# Exploring a minibinder for a Patulibacter protein

The surface this binder covers is a helix and its neighboring loops on a peptidoglycan binding-like domain-containing protein from Patulibacter. It mixes arginines and aspartates with small nonpolar residues. The binder is a helical miniprotein of 79 residues.

Target sequence: MAAVPAAQASRVQQRLVHEGYLSDADVSGRYDPRTGAAVARWQADRGLRADGIVDTATADVLLGIPHHSIPRSSGR

Starting binder: MRKEYKRRFRRLIILMTRAGKRMDNSRYDALENELKRAVAEYRRVSGASKVEIFRIISPFINPGEEQWLVSLIEEVFAQ

Nothing here is measured in a lab: the structures are predictions, and each outcome reflects a model's assessment of the interface.

At the start, the binder's second helix meets target Pro33 and Arg34, while its fourth runs along target Arg30 to Pro33. Its first helix and the following loop reach target Ala37 and Arg41, and another loop touches target Asp51 and Ile53. Each mutant is built on, and compared with, the incumbent, the best design so far. Headings give binder positions.

## Tyrosine 28 to phenylalanine, glutamate 66 to glutamine

Binder Tyr28, in the second helix, rests on target Pro33 and Arg34 and hydrogen-bonds to the latter's backbone. Binder Glu66, in the fourth, has no lasting contact. What happens when both change?

The mutant ranks worse, and the model cannot place it confidently. Phenylalanine keeps the ring but lacks the hydroxyl, so the missing hydrogen bond is a likely cause, though Gln66 may contribute.

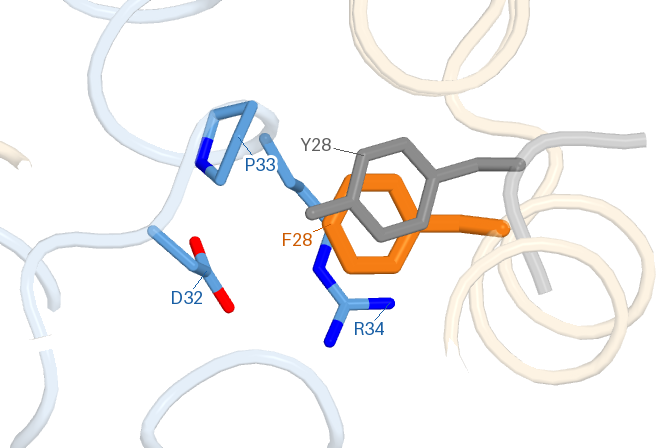
Binder tyrosine 28 to phenylalanine near target Asp32, Pro33 and Arg34, with the old side chain gray, the new one orange and target residues blue. Each close-up shows one of several predicted models, with close polar atoms joined by dashes; the text follows the consensus of the predictions, so the two can differ.

## Lysine 21 to tyrosine, methionine 23 to arginine

Binder Lys21, in the first helix, lies against target Ala37, and Met23, in the next loop, against target Arg41. How do a ring and an arginine fare here?

The modelled interaction gets stronger, making this the incumbent. Binder Tyr21 packs against target Arg41 and hydrogen-bonds to it through its own backbone. Binder Arg23 touches target Tyr21 and Arg41 and bonds to the backbone of target Gly20. Together, these contacts seem to outweigh having two positive charges close by.

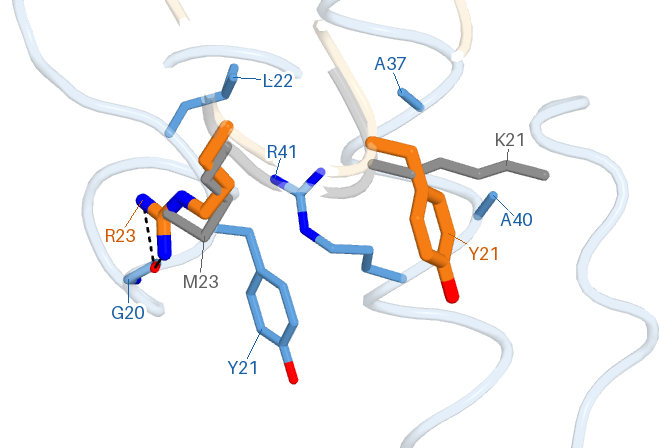
Binder lysine 21 to tyrosine and methionine 23 to arginine near target Gly20, Tyr21, Ala37 and Arg41.

## Glutamate 65 to lysine, serine 71 to arginine

In the binder's fourth helix, Glu65 contacts target Tyr31, Asp32 and Pro33, and Ser71 hydrogen-bonds to target Arg30. What does positive charge do on this face?

The mutant scores far below the incumbent, with no reliable placement. Repulsion between binder Arg71 and target Arg30 is plausible, but its effect cannot be separated from that of Lys65.

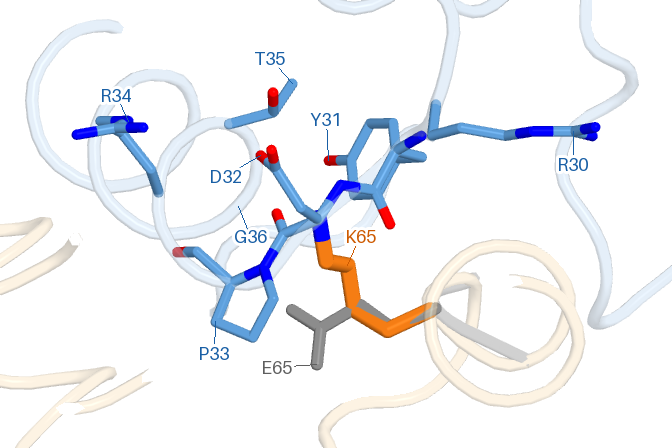
Binder glutamate 65 to lysine near target Arg30 to Gly36, overlaid on the earlier pose.

## Tyrosine 28 to arginine, asparagine 62 to glutamine, glutamine 67 to tyrosine

Besides binder Tyr28 on target Pro33 and Arg34, this changes loop residue Asn62, bonded to the backbone of target Asp51, and fourth-helix Gln67, which grazes target Ala3, Val4 and Arg30. How does the trio do?

It ranks far worse, and its binding mode is uncertain. One suspect is binder Arg28, which trades a ring for a positive charge beside target Arg34.

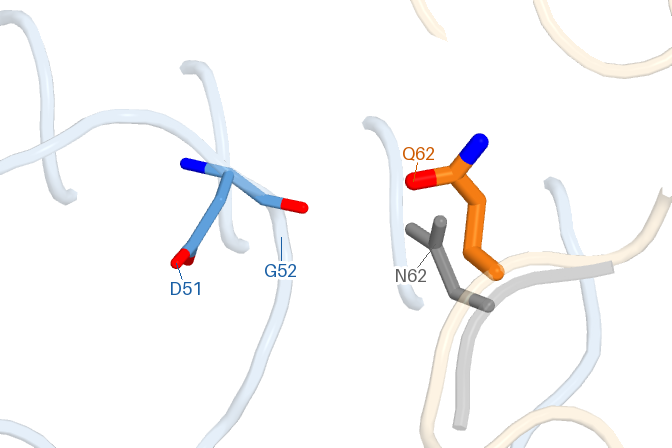
Binder asparagine 62 to glutamine near target Asp51 and Gly52, overlaid on the earlier pose.

## Glycine 20 to phenylalanine, arginine 23 to tryptophan, tyrosine 28 to leucine

Binder Gly20, in the first helix, brushes target Arg34 and Ala37, while Arg23 and Tyr28 bond to the backbone of target Gly20 and Arg34, respectively. What comes of three hydrophobic replacements?

They are computed to be strongly unfavorable, and no dependable pose emerges. Both hydrogen-bonding groups are gone, and a ring may not fit where glycine sat.

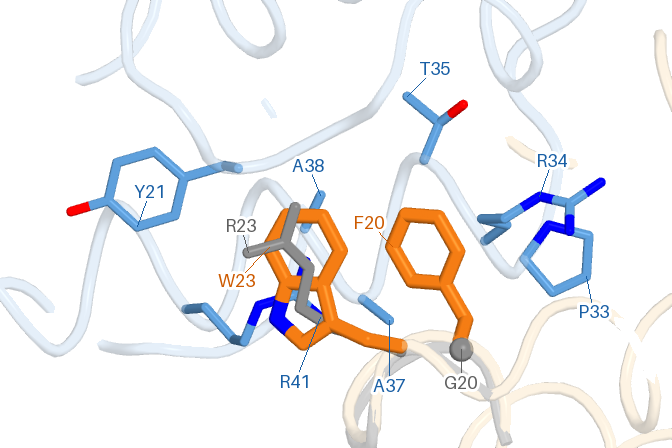
Binder glycine 20 to phenylalanine and arginine 23 to tryptophan near target Tyr21, Arg34, Ala37 and Arg41, overlaid on the earlier pose.

## Methionine 16 to glutamine, tyrosine 28 to arginine, glutamine 67 to asparagine

Binder Met16, in the first helix, only skims target Pro33, where Tyr28 sits, and Gln67 lightly touches target Ala3, Val4 and Arg30. How does this polar set compare?

It scores far below the incumbent and has no settled position. The other two residues make little contact, so suspicion again falls on replacing binder Tyr28.

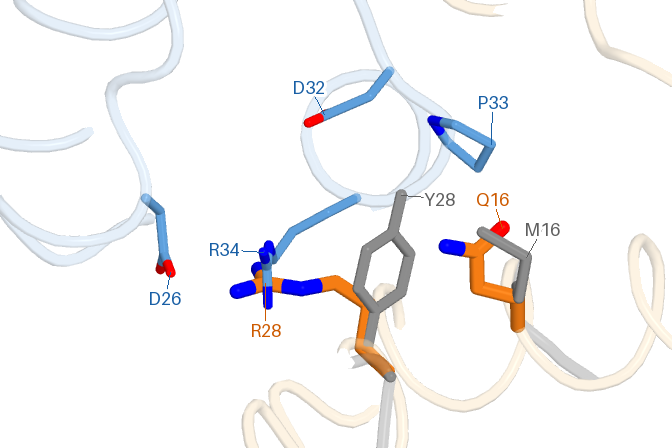
Binder methionine 16 to glutamine and tyrosine 28 to arginine near target Asp26, Pro33 and Arg34, overlaid on the earlier pose.

## Asparagine 25 to isoleucine, tyrosine 28 to phenylalanine

Binder Asn25 and Tyr28, both in the second helix, each hydrogen-bond to target Arg34. What if both become nonpolar?

The modelled interaction gets much weaker, with no trustworthy arrangement. Neither new side chain can hydrogen-bond, which suggests that target Arg34 needs polar partners as well as packing.

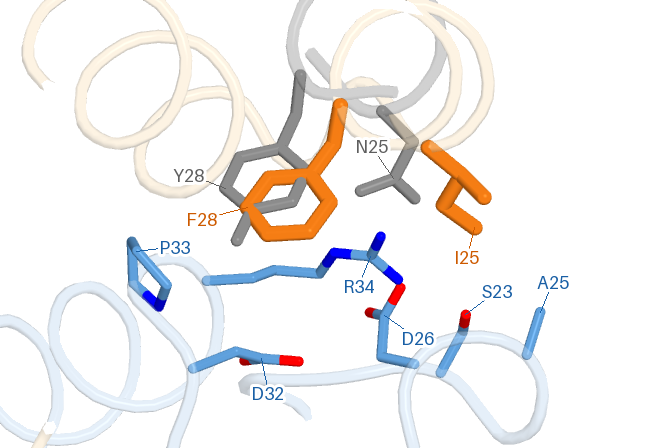
Binder asparagine 25 to isoleucine and tyrosine 28 to phenylalanine near target Asp26, Pro33 and Arg34.

## Arginine 23 to serine, tyrosine 28 to valine, tryptophan 68 to histidine

Binder Arg23 reaches target Gly20, Tyr21 and Arg41. Binder Tyr28 and fourth-helix Trp68 both touch target Pro33, with Trp68 also covering target Asp32. What do smaller side chains do?

They are expected to hurt badly, and the model is unsure where the binder sits. All three shrink established contacts, so the loss may be shared.

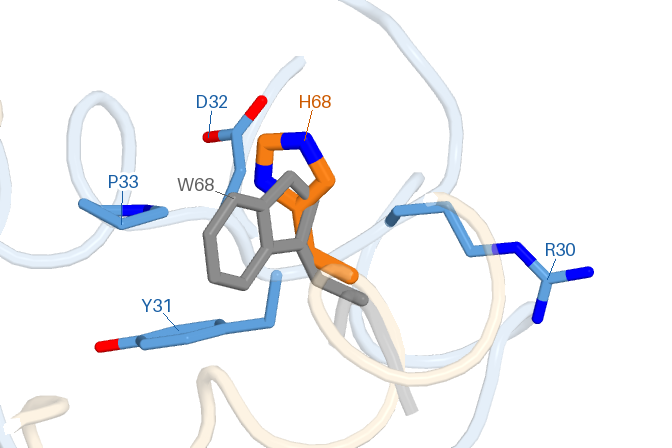
Binder tryptophan 68 to histidine near target Arg30 to Pro33, overlaid on the earlier pose.

## Valine 51 to glutamate, serine 71 to aspartate

Binder Val51, in the third helix, has no regular target contact, while Ser71 hydrogen-bonds to target Arg30. What is the effect of two acids?

The mutant ranks better and becomes the incumbent. Binder Asp71 forms a salt bridge with target Arg30, the likeliest source of the gain, since Glu51 stays out of contact. Binder Gln67 also settles against target Arg30, and Asn62 against target Ile53.

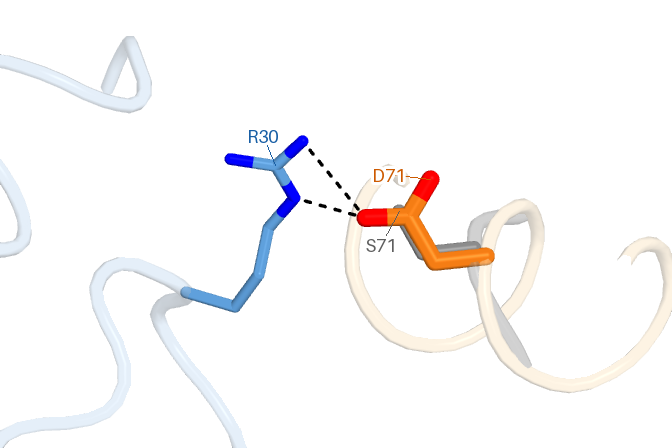
Binder serine 71 to aspartate beside target Arg30.

## Glutamate 65 to methionine, aspartate 71 to glutamate

Binder Glu65 lies along target Tyr31 to Pro33, and Asp71 pairs with target Arg30. How does the model judge a neutral chain at 65 and a longer acid at 71?

The ranking is essentially unchanged, so the incumbent stays. Met65 keeps the same packing and Glu71 keeps the salt bridge. Position 65 apparently needs no charge, and either acid can reach target Arg30.

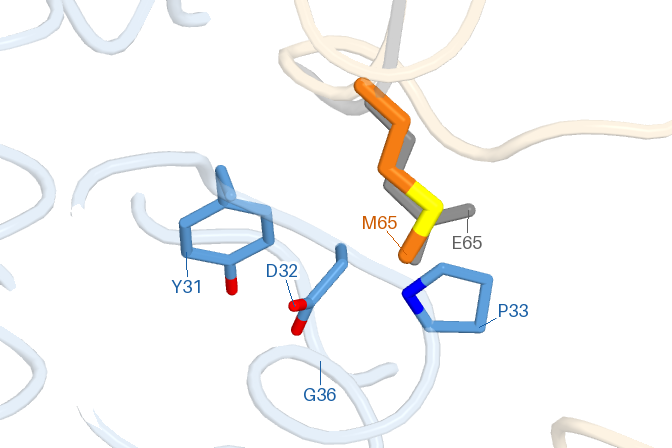
Binder glutamate 65 to methionine near target Tyr31, Asp32, Pro33 and Gly36.

## Glutamine 67 to aspartate, tryptophan 68 to valine

Binder Gln67 leans on target Arg30, and Trp68 on target Asp32 and Pro33. What follows when these neighbors change?

The pair is computed to be highly unfavorable, leaving the pose unresolved. Valine probably cannot supply tryptophan's broad surface, though the shorter Asp67 could also cost contact.

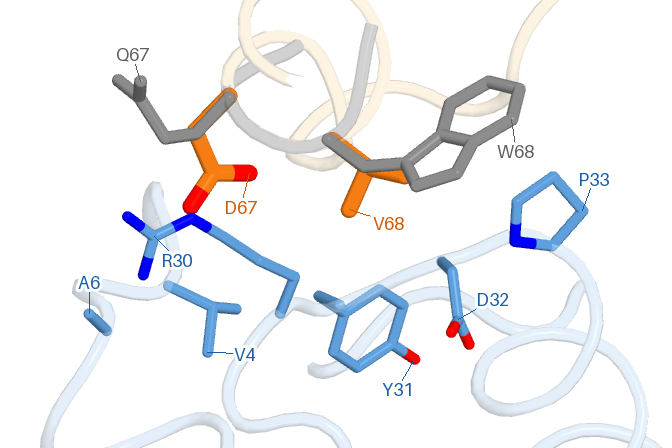
Binder glutamine 67 to aspartate and tryptophan 68 to valine near target Val4 and Arg30 to Pro33, overlaid on the earlier pose.

## Arginine 23 to methionine, glutamine 67 to serine

Binder Arg23 bonds to the backbone of target Gly20 and lies near target Arg41, while Gln67 touches target Arg30. How does the original methionine do alongside a serine?

This mutant scores far below the incumbent. Binder Met23 packs against target Tyr21, Leu22 and Arg41 but lacks the hydrogen bond, and Ser67 loses steady contact. Those losses seem to outweigh any relief from charge repulsion.

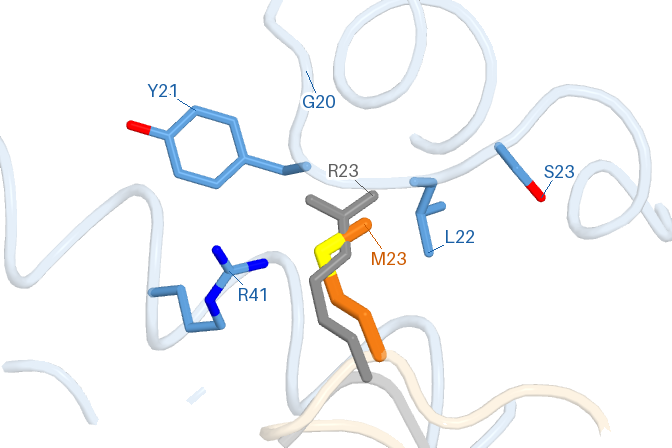
Binder arginine 23 to methionine near target Gly20 to Ser23 and Arg41.

## Tyrosine 21 to proline, asparagine 25 to tyrosine, tryptophan 68 to lysine

Binder Tyr21 sits against target Ala40 and Arg41, Asn25 bonds to target Arg34, and Trp68 covers target Asp32 and Pro33. Where does this combination land?

It ranks far worse, without a convincing placement. Proline may distort the first helix, Tyr25 may be too bulky, and Lys68 has no ring to lay on target Pro33.

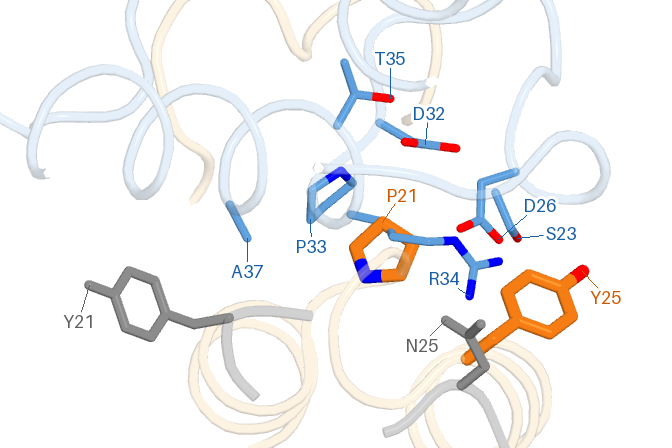
Binder tyrosine 21 to proline and asparagine 25 to tyrosine near target Asp26, Arg34 and Ala37, overlaid on the earlier pose.

## Tyrosine 21 to arginine, tyrosine 28 to methionine

Binder Tyr21 contacts target Ala40 and Arg41, and Tyr28 contacts target Pro33 and Arg34. What happens with flexible chains in their place?

The modelled interaction becomes much weaker. Binder Arg21 keeps target Ala40 and bonds to the backbone of target Ala50, but leaves Arg41. Binder Met28 keeps the packing without the hydrogen bond, hinting that packing alone is insufficient. Elsewhere, binder Met16 gains target Pro33, while Gln67 loses target Arg30.

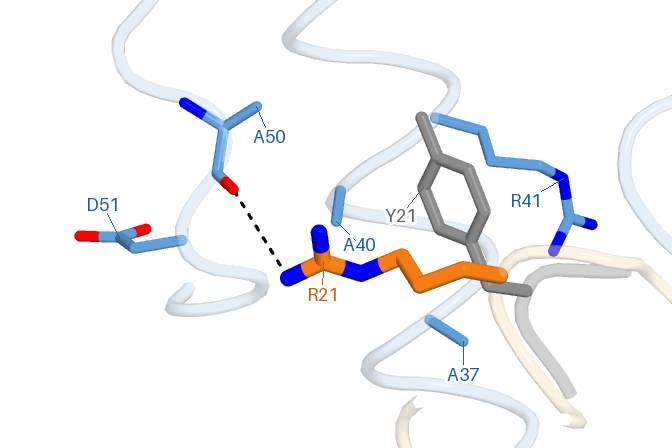
Binder tyrosine 21 to arginine near target Ala40, Arg41, Ala50 and Asp51.

## Tyrosine 28 to leucine, aspartate 29 to arginine, glutamate 65 to phenylalanine

Binder Tyr28 and Asp29 both engage target Arg34, the aspartate through a salt bridge, and Glu65 touches target Tyr31 to Pro33. How do these replacements compare?

They are expected to hurt greatly, and the binder finds no clear seat. Turning a salt bridge into a pair of like charges probably compounds the loss of Tyr28. The part played by Phe65 is unknown.

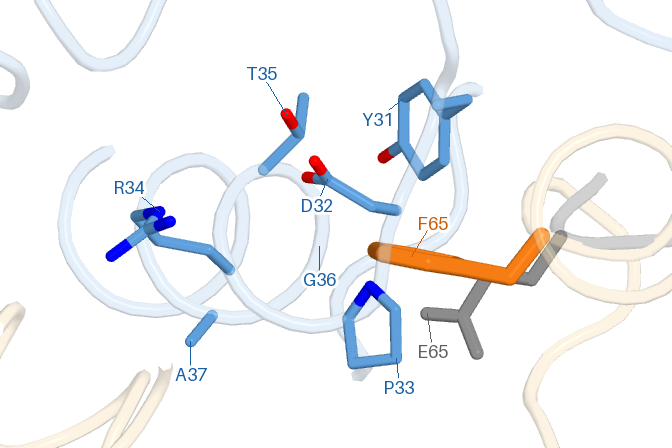
Binder glutamate 65 to phenylalanine near target Tyr31 to Ala37, overlaid on the earlier pose.

## Glycine 20 to serine, tyrosine 21 to leucine, tyrosine 28 to tryptophan

The backbones of binder Gly20 and Tyr21 both hydrogen-bond to target Arg41, and Tyr28 rests on target Pro33 and Arg34. What does the model make of this set?

It scores far below the incumbent, with the docking in doubt. Tryptophan is aromatic but cannot put a hydroxyl where tyrosine does, and the other replacements may unsettle the contacts with target Arg41.

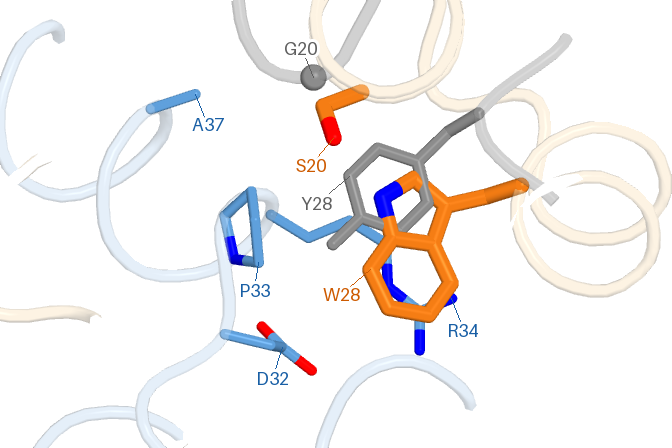
Binder glycine 20 to serine and tyrosine 28 to tryptophan near target Asp32, Pro33, Arg34 and Ala37.

## Threonine 17 to valine, asparagine 62 to leucine, glutamate 65 to glutamine

Binder Thr17, in the first helix, grazes target Pro33 and Ala37. Binder Asn62 bonds to the backbone of target Asp51 and touches target Ile53, and Glu65 lies along target Tyr31 to Pro33. What do these three changes bring?

They are computed to be favorable, and the mutant becomes the incumbent. Binder Leu62 gives up the hydrogen bond and packs against target Gly52 and Ile53. Binder Gln65 keeps its packing and adds a bond to the backbone of target Asp32, while Val17 remains marginal. Nonpolar contact at 62 and a neutral hydrogen-bond donor at 65 may both contribute.

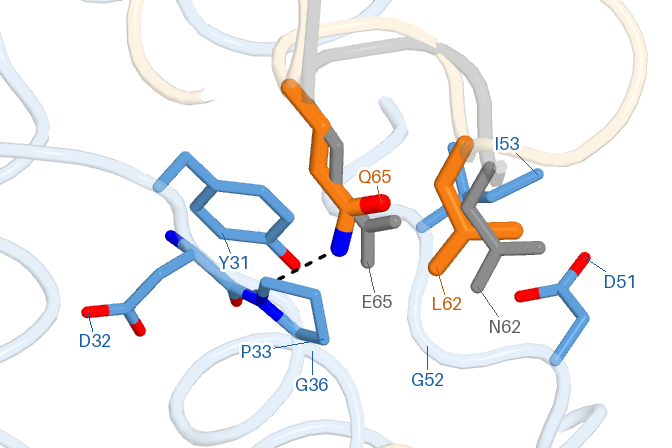
Binder asparagine 62 to leucine and glutamate 65 to glutamine near target Tyr31 to Pro33 and Asp51 to Ile53.

## The resulting design

That mutant is the best overall, ranking far better than the start with a confidently predicted interface. It carries Val17, Tyr21, Arg23, Glu51, Leu62, Gln65 and Asp71.

Final binder: MRKEYKRRFRRLIILMVRAGYRRDNSRYDALENELKRAVAEYRRVSGASKEEIFRIISPFILPGQEQWLVDLIEEVFAQ

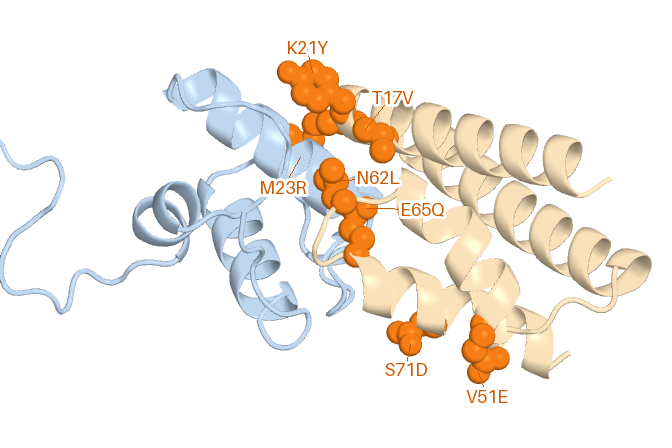
The final complex, with the target pale blue, the binder pale orange and side chains that differ from the start as orange spheres.

## What this target wants

Because replacements came in groups, individual roles remain inferences. The predictions favor surrounding target Pro33 and Arg34 with binder Tyr28 and Trp68 for broad packing, Asn25 for a hydrogen bond and Asp29 for a salt bridge. Every mutant lacking Tyr28 or Trp68 ranks worse.

Near target Arg41, they favor binder Gly20 and Tyr21, with Arg23 reaching the backbone of target Gly20. Target Arg30 suits an acid at binder position 71, with Gln67 alongside. Binder Leu62 and Pro63 give target Ile53 nonpolar partners, and Gln65 supplies a neutral polar group beside target Asp32.

The predictions argue against shrinking the aromatic contacts, stripping hydrogen-bond partners from target Arg34, or placing positive charge at binder positions 28, 29 and 71, opposite the target's arginines.